The binder covers a surface of MinC, a septum site-determining protein from Gammaproteobacteria, where a stretch of exposed backbone runs beside a largely hydrophobic patch and a proline-rich loop. The binder is an 86-residue minibinder. Every structure here is a computed model, and every verdict on binding is drawn from such models rather than from measurement.

Target sequence: ADLLDQDPVFQLKGSMLAVTILELAHNDLARLERQLADKVAQAPNFFRVTPLVMALDKLPEGEGRLDLPALLEVCRRHGLRTLAIRAGREEDIAAAQALDLPVLPPSGARERPLDIKDSAPRKPAEEPSPSAGEARP

Starting binder: GLRVRIEIHPIKSRNLVILFFNVTLKNGETVEFGFSGPLELIPEEYYEEEYNVVEIEVTLEEAKEIIKELFKNEPEKAEYMIKQLQ

Backbone model:
């Protein structure tokens, strides 16, 4: 047996970290970079090495094709490290997958109902919904 | 009370969870908060689905206490978030 393995060098403690959600409203990298630089200058502690969720699910239609690698590079230059992409358009999902980033479904997407309760989640709380019933019975 | 929609995204391959709290204010506007952390911080019943939704109602005071606890090491962010609720 390894005696050193029985003498732990560290302890793991769980914690939640705030992430910045960047909700993209326009496909305009030059404006994004200027406005992001201004925001970072106004609140440098708020943006210091912050995990980012890039939210593409509120981008209006008609904004054209998004250059996801360039978008994320703008964010990286300002200290925002992308943790995940939230997207619904197939081209955005594919672009995120090509960058090996987790893809989260759009905000407000819901596959099944859940119980509505007070402030605490309940251990037995989820009632199974037979969502598979829409497949052929 | 304030209606809170919690979107829970476990990422088991990375031992990670991402949470979005969408709070509907009295004026009908929504405020969204994001958090990430180790998967073990959420109940195990949520691990099997890659996307879960929980809806709850809380008082304003309960919401403030939750924000203060979640941002206990980031008081400027806690203050900002609490102002968004009012």
């Amino acid at each position: 047996a390894d005696l050193l393995d029985q003498d732990p060098v560290f302890q793991l403690k769980g914690s939640m970290l705030a992430v910045t959600i960047l909700e993209l409203a326009h496909n305009d990298l030059a404006r994004l970079e200027r406005q992001l630089a201004d925001k970072v200058a106004q609140a440098p502690n708020f943006f210091r090495v912050t995990p980012l969720v890039m939210a593409l699910d509120k981008l209006p239609e008609g904004e054209g094709r998004l250059d996801l690698p360039a978008l994320l590079e703008v964010c990286r230059r300002h200290g925002l490290r992308t943790l995940a992409i939230r997207a619904g358009r197939e081209e955005d999902i594919a672009a995120a997958q090509a960058l090996d980033l987790p893809v989260l479904p759009p905000s407000g997407a819901r596959e099944r109902p859940l119980d509505i309760k007070d402030s605490a989640p309940r251990k037995p709380a989820e009632e199974p919904s037979p969502s598979a019933g829409e497949a052929r019975p | 009370g304030l209606r809170v929609r919690i979107e829970i995204h476990p990422i088991k391959s990375r031992n990670l969870v991402i949470l979005f709290f969408n709070v509907t204010l009295k004026n009908g506007e929504t405020v969204e908060f994001g958090f990430s952390g180790p998967l073990e911080l959420i109940p195990e019943e949520y691990y099997e689905e890659e996307y879960n939704v929980v809806e709850i109602e809380v008082t304003l005071e309960e919401a403030k206490e939750i924000i203060k606890e979640l941002f206990k090491n980031e008081p400027e962010k806690a203050e900002y978030m609490i102002k968004q609720l009012q």

In the starting model, the binder's third strand pairs with the target's backbone at Leu17 and Val19. Its second strand lays hydrophobic side chains against the target's Ile21, Val53, Leu83 and Leu104. Each design is made from the baseline, the best binder so far, and compared with it. All edits are to the binder.

## Design 1: F35Y

The binder's Phe35, on the third strand, rests against the target's Ala18. After F35Y, does the binder bind the target more or less avidly?

Prediction: Far less avidly, it seems. The model finds no convincing placement for the binder. Tyrosine adds only a hydroxyl, which may be hard to accommodate in a greasy spot, though there are no reliable contacts to confirm this.

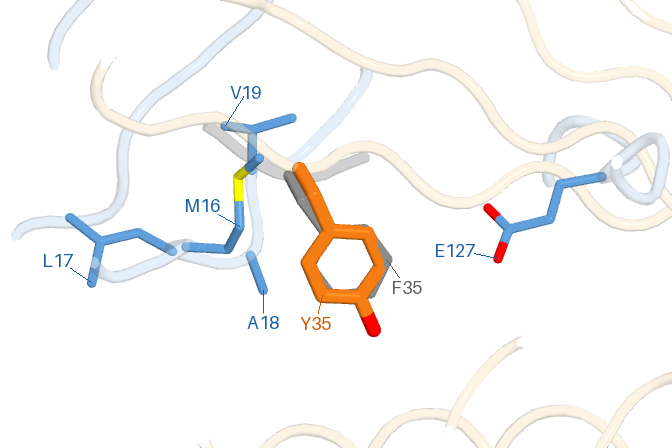
F35Y near the target's Met16, Leu17, Ala18 and Val19, with the old side chain gray, the new one orange and target residues blue. These views use one predicted model apiece and draw its polar contacts as dashes; only those that persist from model to model count as bonds in the text.

## Design 2: F33W

On the same strand, the binder's Phe33 just grazes the target's Ile21. Is F33W likely to make the binder stickier toward the target?

Prediction: No, likely less sticky. Trp33 still only grazes Ile21. The binder moves, bringing its Ile18 against the target's Val53 but breaking the hydrogen bond from its Tyr51 to the backbone of the target's Ala109. The larger ring may disturb the fit without adding useful contact of its own.

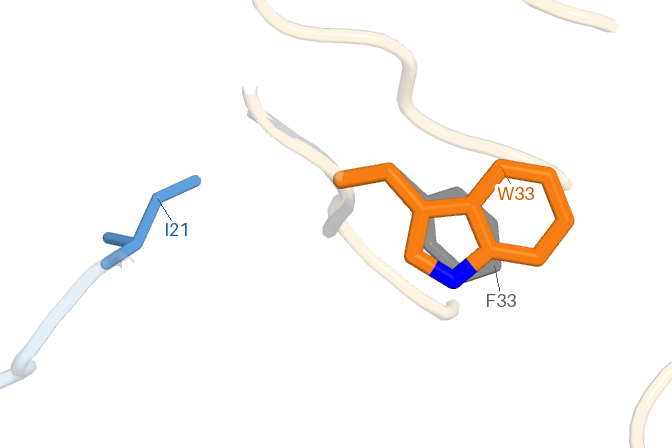
F33W beside the target's Ile21.

## Design 3: G34T

The binder's Gly34 hydrogen-bonds, backbone to backbone, with the target's Val19. Does G34T improve binding, or is it a liability?

Prediction: It's a severe liability, and no dependable complex emerges. Threonine usually suits a strand, but its branched side chain needs room. Glycine, which has no side chain, probably lets the two backbones come close enough to pair.

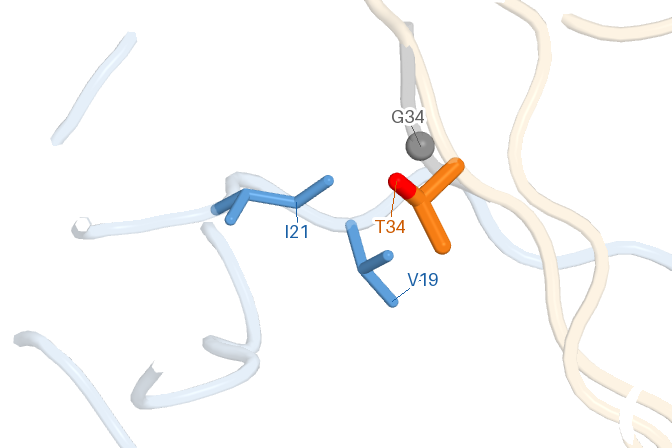
G34T with the target's Val19 and Ile21.

## Design 4: S36A

The binder's Ser36 continues the pairing, bonding through its backbone to that of the target's Leu17. Would the S36A variant outcompete the baseline for the target?

Prediction: Yes, plausibly it would, and it becomes the baseline. Ala36 keeps the backbone bond. As the binder resettles, its Ile11 meets the target's Leu104, and its Tyr51 hydrogen-bonds to the backbone of the target's Gly108. The gain may come from this overall adjustment more than from alanine itself.

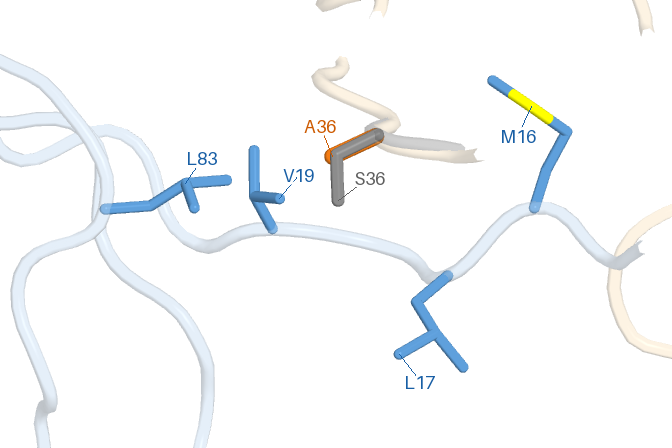
S36A among the target's Met16, Leu17, Val19 and Leu83, with the old binder laid onto the new pose.

## Design 5: K26R+E62L

The binder's Lys26 sits in a loop with no lasting hold on the target, while Glu62, in the first helix, brushes the target's Pro124. Following K26R+E62L, how does the binder compare with the baseline?

Prediction: It binds worse. Neither new side chain engages the target. The binder's Glu7 parts from the target's Ser107, and its Phe20 from the target's Arg86. The effect appears indirect and cannot be assigned to either edit alone.

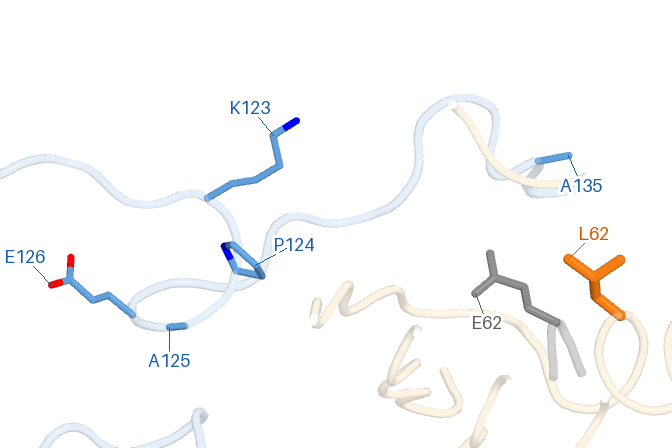
E62L near the target's Lys123, Pro124, Ala125 and Glu126.

## Design 6: L60V

The binder's Leu60, in the first helix, makes no regular contact with the target. What's the likely effect of L60V?

Prediction: Likely no real change in binding, so the baseline stays. Val60 is equally uninvolved. The binder's Phe35 reaches the target's Leu17 and its Glu49 forms a salt bridge with the target's Arg110, but its Lys77 leaves the target's Phe46. These changes may roughly cancel.

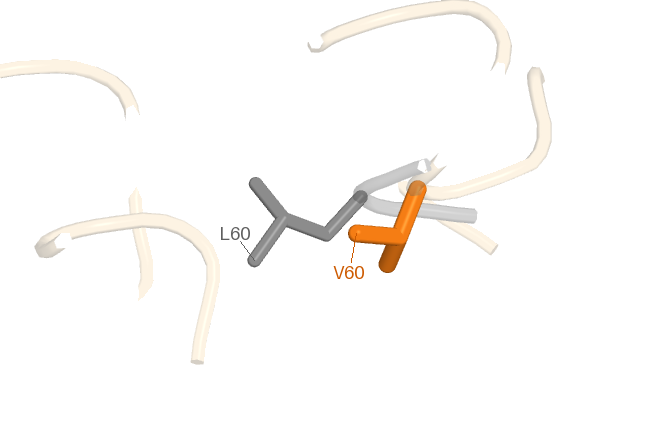
L60V, with the old binder laid onto the new pose and no target residue close enough to draw.

## Design 7: F35Y

In the baseline, now carrying Ala36, the binder's Phe35 still leans on the target's Ala18. After F35Y in this setting, does the binder bind more or less avidly?

Prediction: Less avidly, it seems, though the drop is smaller than in Design 1. The binder finds an altered position, with Tyr35 against the target's Met16 and Leu17 instead of Ala18. Losses in both backgrounds suggest that the added hydroxyl suits this site poorly.

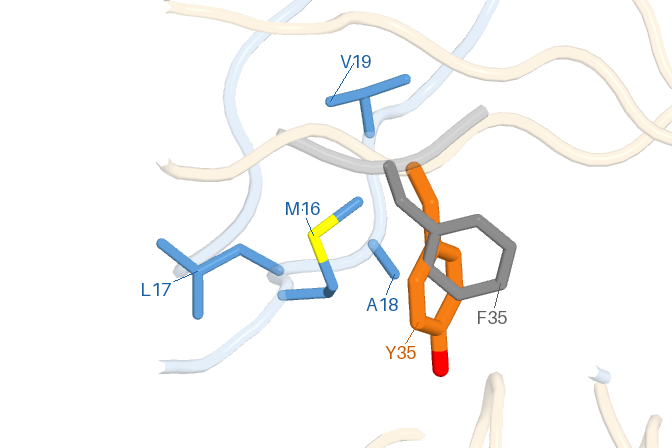
F35Y alongside the target's Met16, Leu17, Ala18 and Val19.

## Design 8: A36L

The binder's Ala36 holds the backbone bond to the target's Leu17. Is A36L likely to make the binder stickier?

Prediction: No, likely far less sticky. The variant cannot be placed on the target with any certainty. Serine and alanine both fit here, so leucine is probably too bulky for the space beside the paired backbones, however well its greasiness might suit the neighborhood.

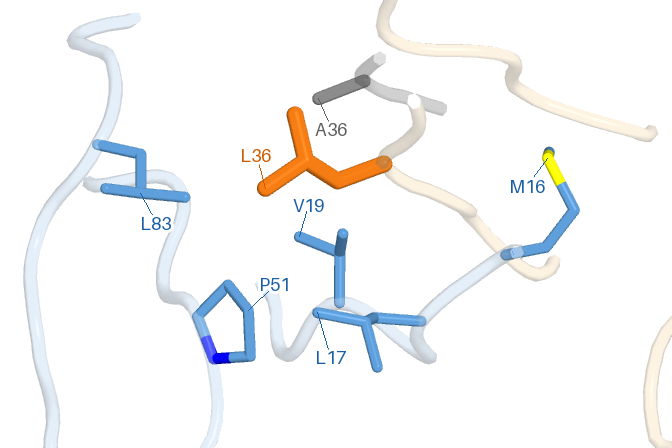
A36L with the target's Met16, Leu17, Val19, Pro51 and Leu83.

## Design 9: T30H+E45K

The binder's Thr30, on the third strand, lightly touches the target's Arg110, and its loop residue Glu45 has no consistent partner on the target. Does T30H+E45K improve binding, or is it a liability?

Prediction: Neither; it's neutral, and the baseline stays. His30 and Lys45 are both free of the target. The binder's Glu7 slips off the target's Ser107, and its Phe35 off the target's Ala18, at no evident cost. The edited positions seem peripheral enough to tolerate this pair, charge reversal included.

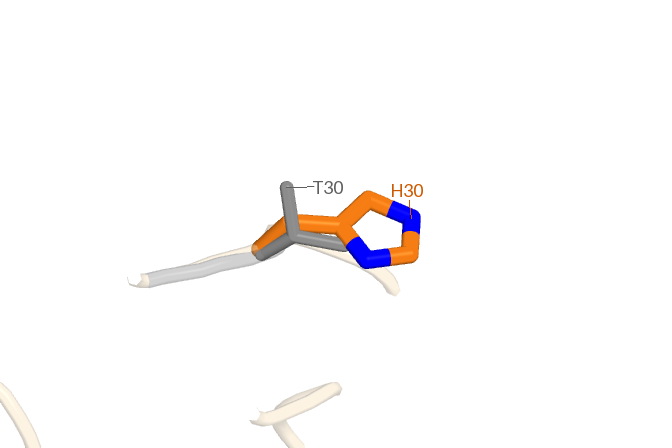
T30H, with the old binder laid onto the new pose and no target residue within drawing range.

## Design 10: R3H

The binder's Arg3, early in the first strand, keeps no regular contact with the target. Would the R3H variant outcompete the baseline?

Prediction: Plausibly not; they look evenly matched, and the edit is not kept. His3 also finds no partner, and the binder's Ile11 loses touch with the target's Leu104. Arginine's positive charge apparently contributes little here.

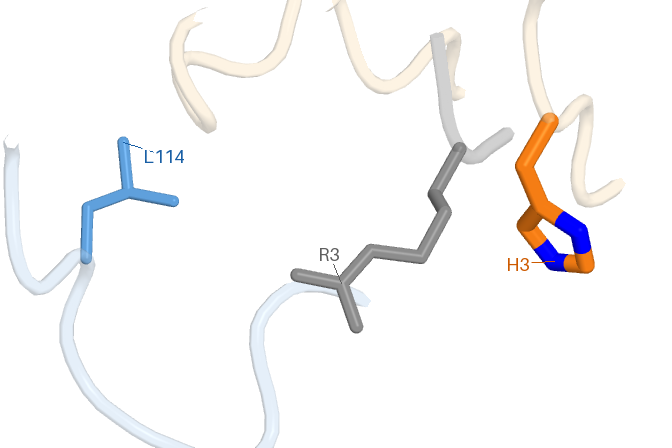
R3H near the target's Leu114.

## Design 11: F35L

The binder's Phe35 sets its aromatic ring against the target's Ala18. Following F35L, how does the binder compare with the baseline?

Prediction: It binds worse. Leu35 only skims the target from Met16 to Val19. The binder's Ile18 gains the target's Val53, but its Glu7 and Phe20 lose the target's Ser107 and Arg86, respectively. Hydrophobicity alone seems insufficient, and phenylalanine's size and flat shape probably help seat the strand.

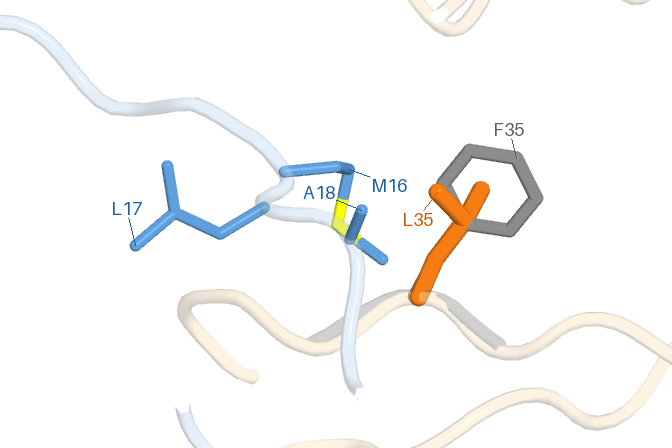
F35L by the target's Met16, Leu17 and Ala18, with the old binder laid onto the new pose.

## Design 12: G28L+K77F

The binder's Gly28, on the third strand, has no lasting target contact, while Lys77, in the second helix, lies against the target's Phe46. What's the likely effect of G28L+K77F?

Prediction: Likely a large loss in binding, with no trustworthy arrangement of the complex. Leucine may strain a backbone shape that needs glycine, or a rigid ring may not fit where flexible lysine does. Either edit, or both, could be responsible.

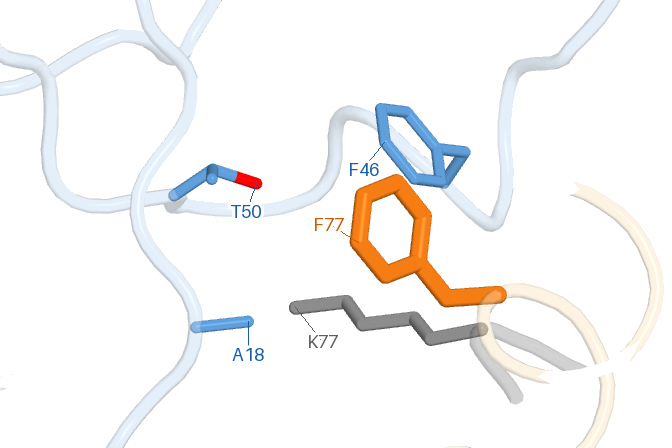
K77F with the target's Ala18, Phe46 and Thr50, the variant laid onto the earlier design's pose.

## Design 13: I56E

The binder's Ile56, on the fourth strand, makes glancing contact with Glu127 and Gly133 in the target's tail. After I56E, does the binder bind more or less avidly?

Prediction: Less avidly, it seems. The binder sits differently, and Glu56 has no persistent target contact. Losing such faint contacts hardly explains the result. Replacing a strand-favoring hydrophobic residue with a charged one may unsettle the binder itself.

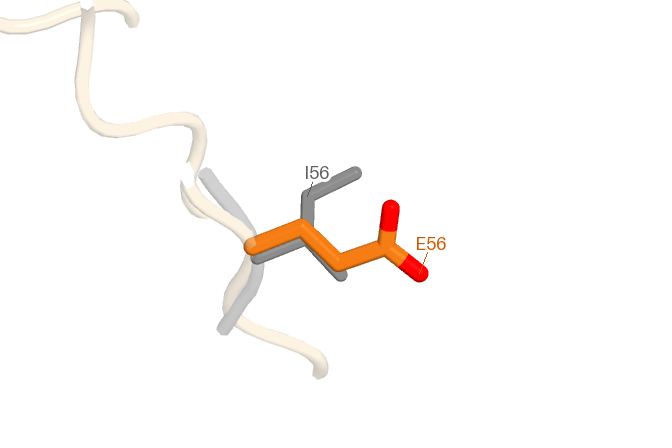
I56E, with the old binder laid onto the new pose and no target residue near enough to show.

## Design 14: L60W+F71V

The binder's Leu60 stays clear of the target, while Phe71, in the loop after the first helix, rests on the target's Ala18. Is L60W+F71V likely to make the binder stickier?

Prediction: Yes, likely stickier, and both edits enter the baseline. Trp60 remains off the interface, while Val71 contacts the target's Leu17 as well as Ala18. The target's Arg110 gains hydrogen bonds with the binder's Arg5 and Tyr51, and a salt bridge with its Glu49. Meanwhile, the binder's Glu7, Ile11 and Phe35 give up the target's Ser107, Leu104 and Ala18, respectively.

The smaller valine may let its loop nestle closer, but neither edit is tested alone, so the credit belongs to the pair.

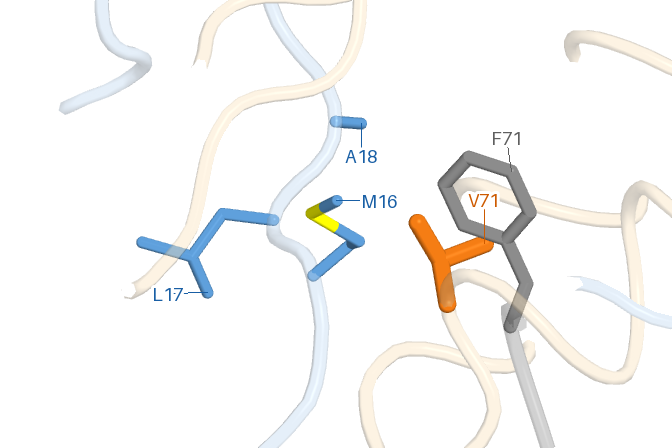
F71V next to the target's Met16, Leu17 and Ala18.

## Design 15: F35W+L41S

The binder's Phe35 now only brushes the target's Met16, Leu17 and Val19, while its loop residue Leu41 covers the target's Gly14, Ser15 and Met16. Does F35W+L41S improve binding, or is it a liability?

Prediction: It's a major liability. Trp35 presses against Met16, but Ser41 scarcely reaches it. The binder's Leu19, Val53 and Val71 lose the target's Met16, Pro113 and Leu17, respectively. An oversized ring and the removal of hydrophobic cover could each contribute, and their effects cannot be separated here.

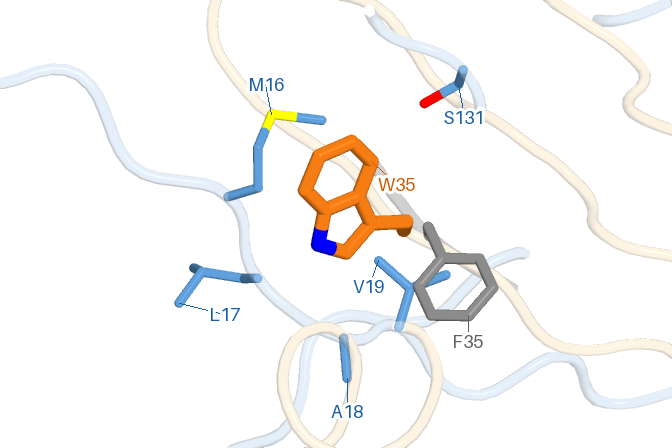
F35W near the target's Met16, Leu17, Ala18 and Val19.

## Design 16: F35P

The binder's Phe35, lightly touching the target's Met16, Leu17 and Val19, lies between the residues that pair with the target's backbone. Would the F35P variant outcompete the baseline?

Prediction: No, plausibly it would lose by a wide margin. The model yields no credible bound arrangement. Proline lacks an amide hydrogen and restricts the backbone, so it probably distorts the pairing strand as well as removing the aromatic ring.

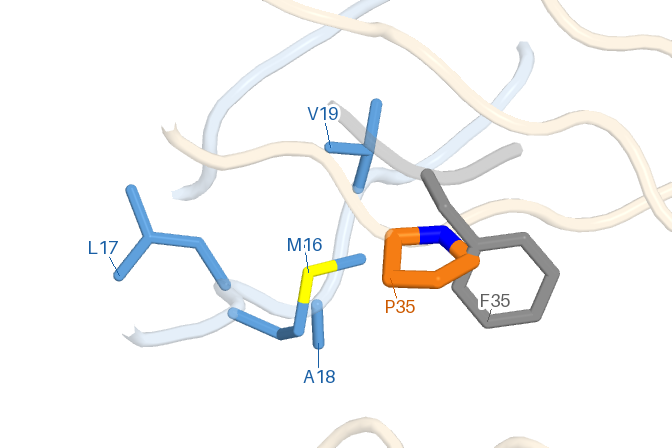
F35P with the target's Met16, Leu17, Ala18 and Val19.

## Design 17: A36S

The binder's Ala36 bonds to the backbone of the target's Leu17, and A36S restores the starting residue, now alongside Trp60 and Val71. Following A36S, how does the binder compare with the baseline?

Prediction: It binds better and becomes the baseline. Ser36 keeps the backbone bond. The binder's Ile18 gains the target's Val53 and its Leu70 gains the target's Met16, while its own Val53 leaves the target's Pro113. Since Design 4 favors the opposite swap, the choice between these small residues seems to depend on the rest of the binder.

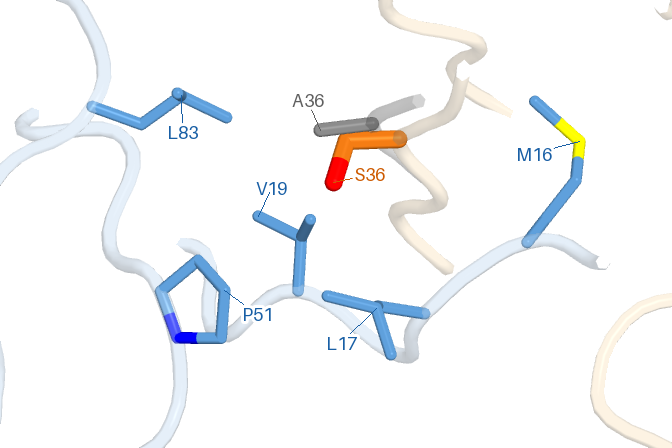
A36S among the target's Met16, Leu17, Val19, Pro51 and Leu83.

## What this target wants

Design 17 is the best overall. It differs from the start only by L60W+F71V, yet is predicted to bind far better, with a confidently modelled interface.

Final binder: GLRVRIEIHPIKSRNLVILFFNVTLKNGETVEFGFSGPLELIPEEYYEEEYNVVEIEVTWEEAKEIIKELVKNEPEKAEYMIKQLQ

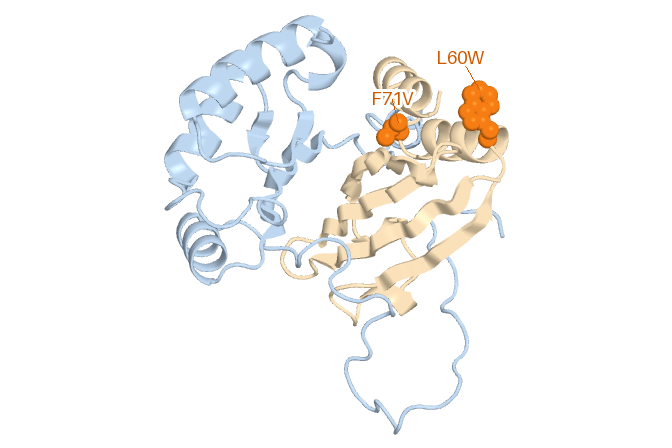
The whole final complex, with the target pale blue, the binder pale orange and the side chains that differ from the start as orange spheres.

The predictions favor an undistorted third strand paired with the target's Leu17 and Val19. On the binder, that means glycine at 34, phenylalanine at 35 and a small residue at 36, with serine preferred in the final setting. Phenylalanine also fares better than tryptophan at 33.

Around this strand, the model places the binder's hydrophobic Leu16, Ile18 and Phe20 on the patch formed by the target's Ile21, Val53, Leu83 and Leu104. Salt bridges join the binder's Arg14 to the target's Asp100 and its Glu32 to the target's Arg86, while its Arg5, Glu7 and Tyr51 hydrogen-bond to the target between Ser107 and Arg110. None of these binder positions is edited, so their importance is inferred from contacts alone.

The predictions also favor Val71 together with Trp60. In the final model, the binder's stretch from Leu70 to Met81 lies along the target's Ser15 to Ala18 and reaches its Phe46. They favor keeping Ile56 and, less certainly because these are changed only in pairs, Lys26, Gly28, Leu41, Glu62 and Lys77. Above all, they argue against crowding the binder's positions 34 and 36 or replacing its Phe35.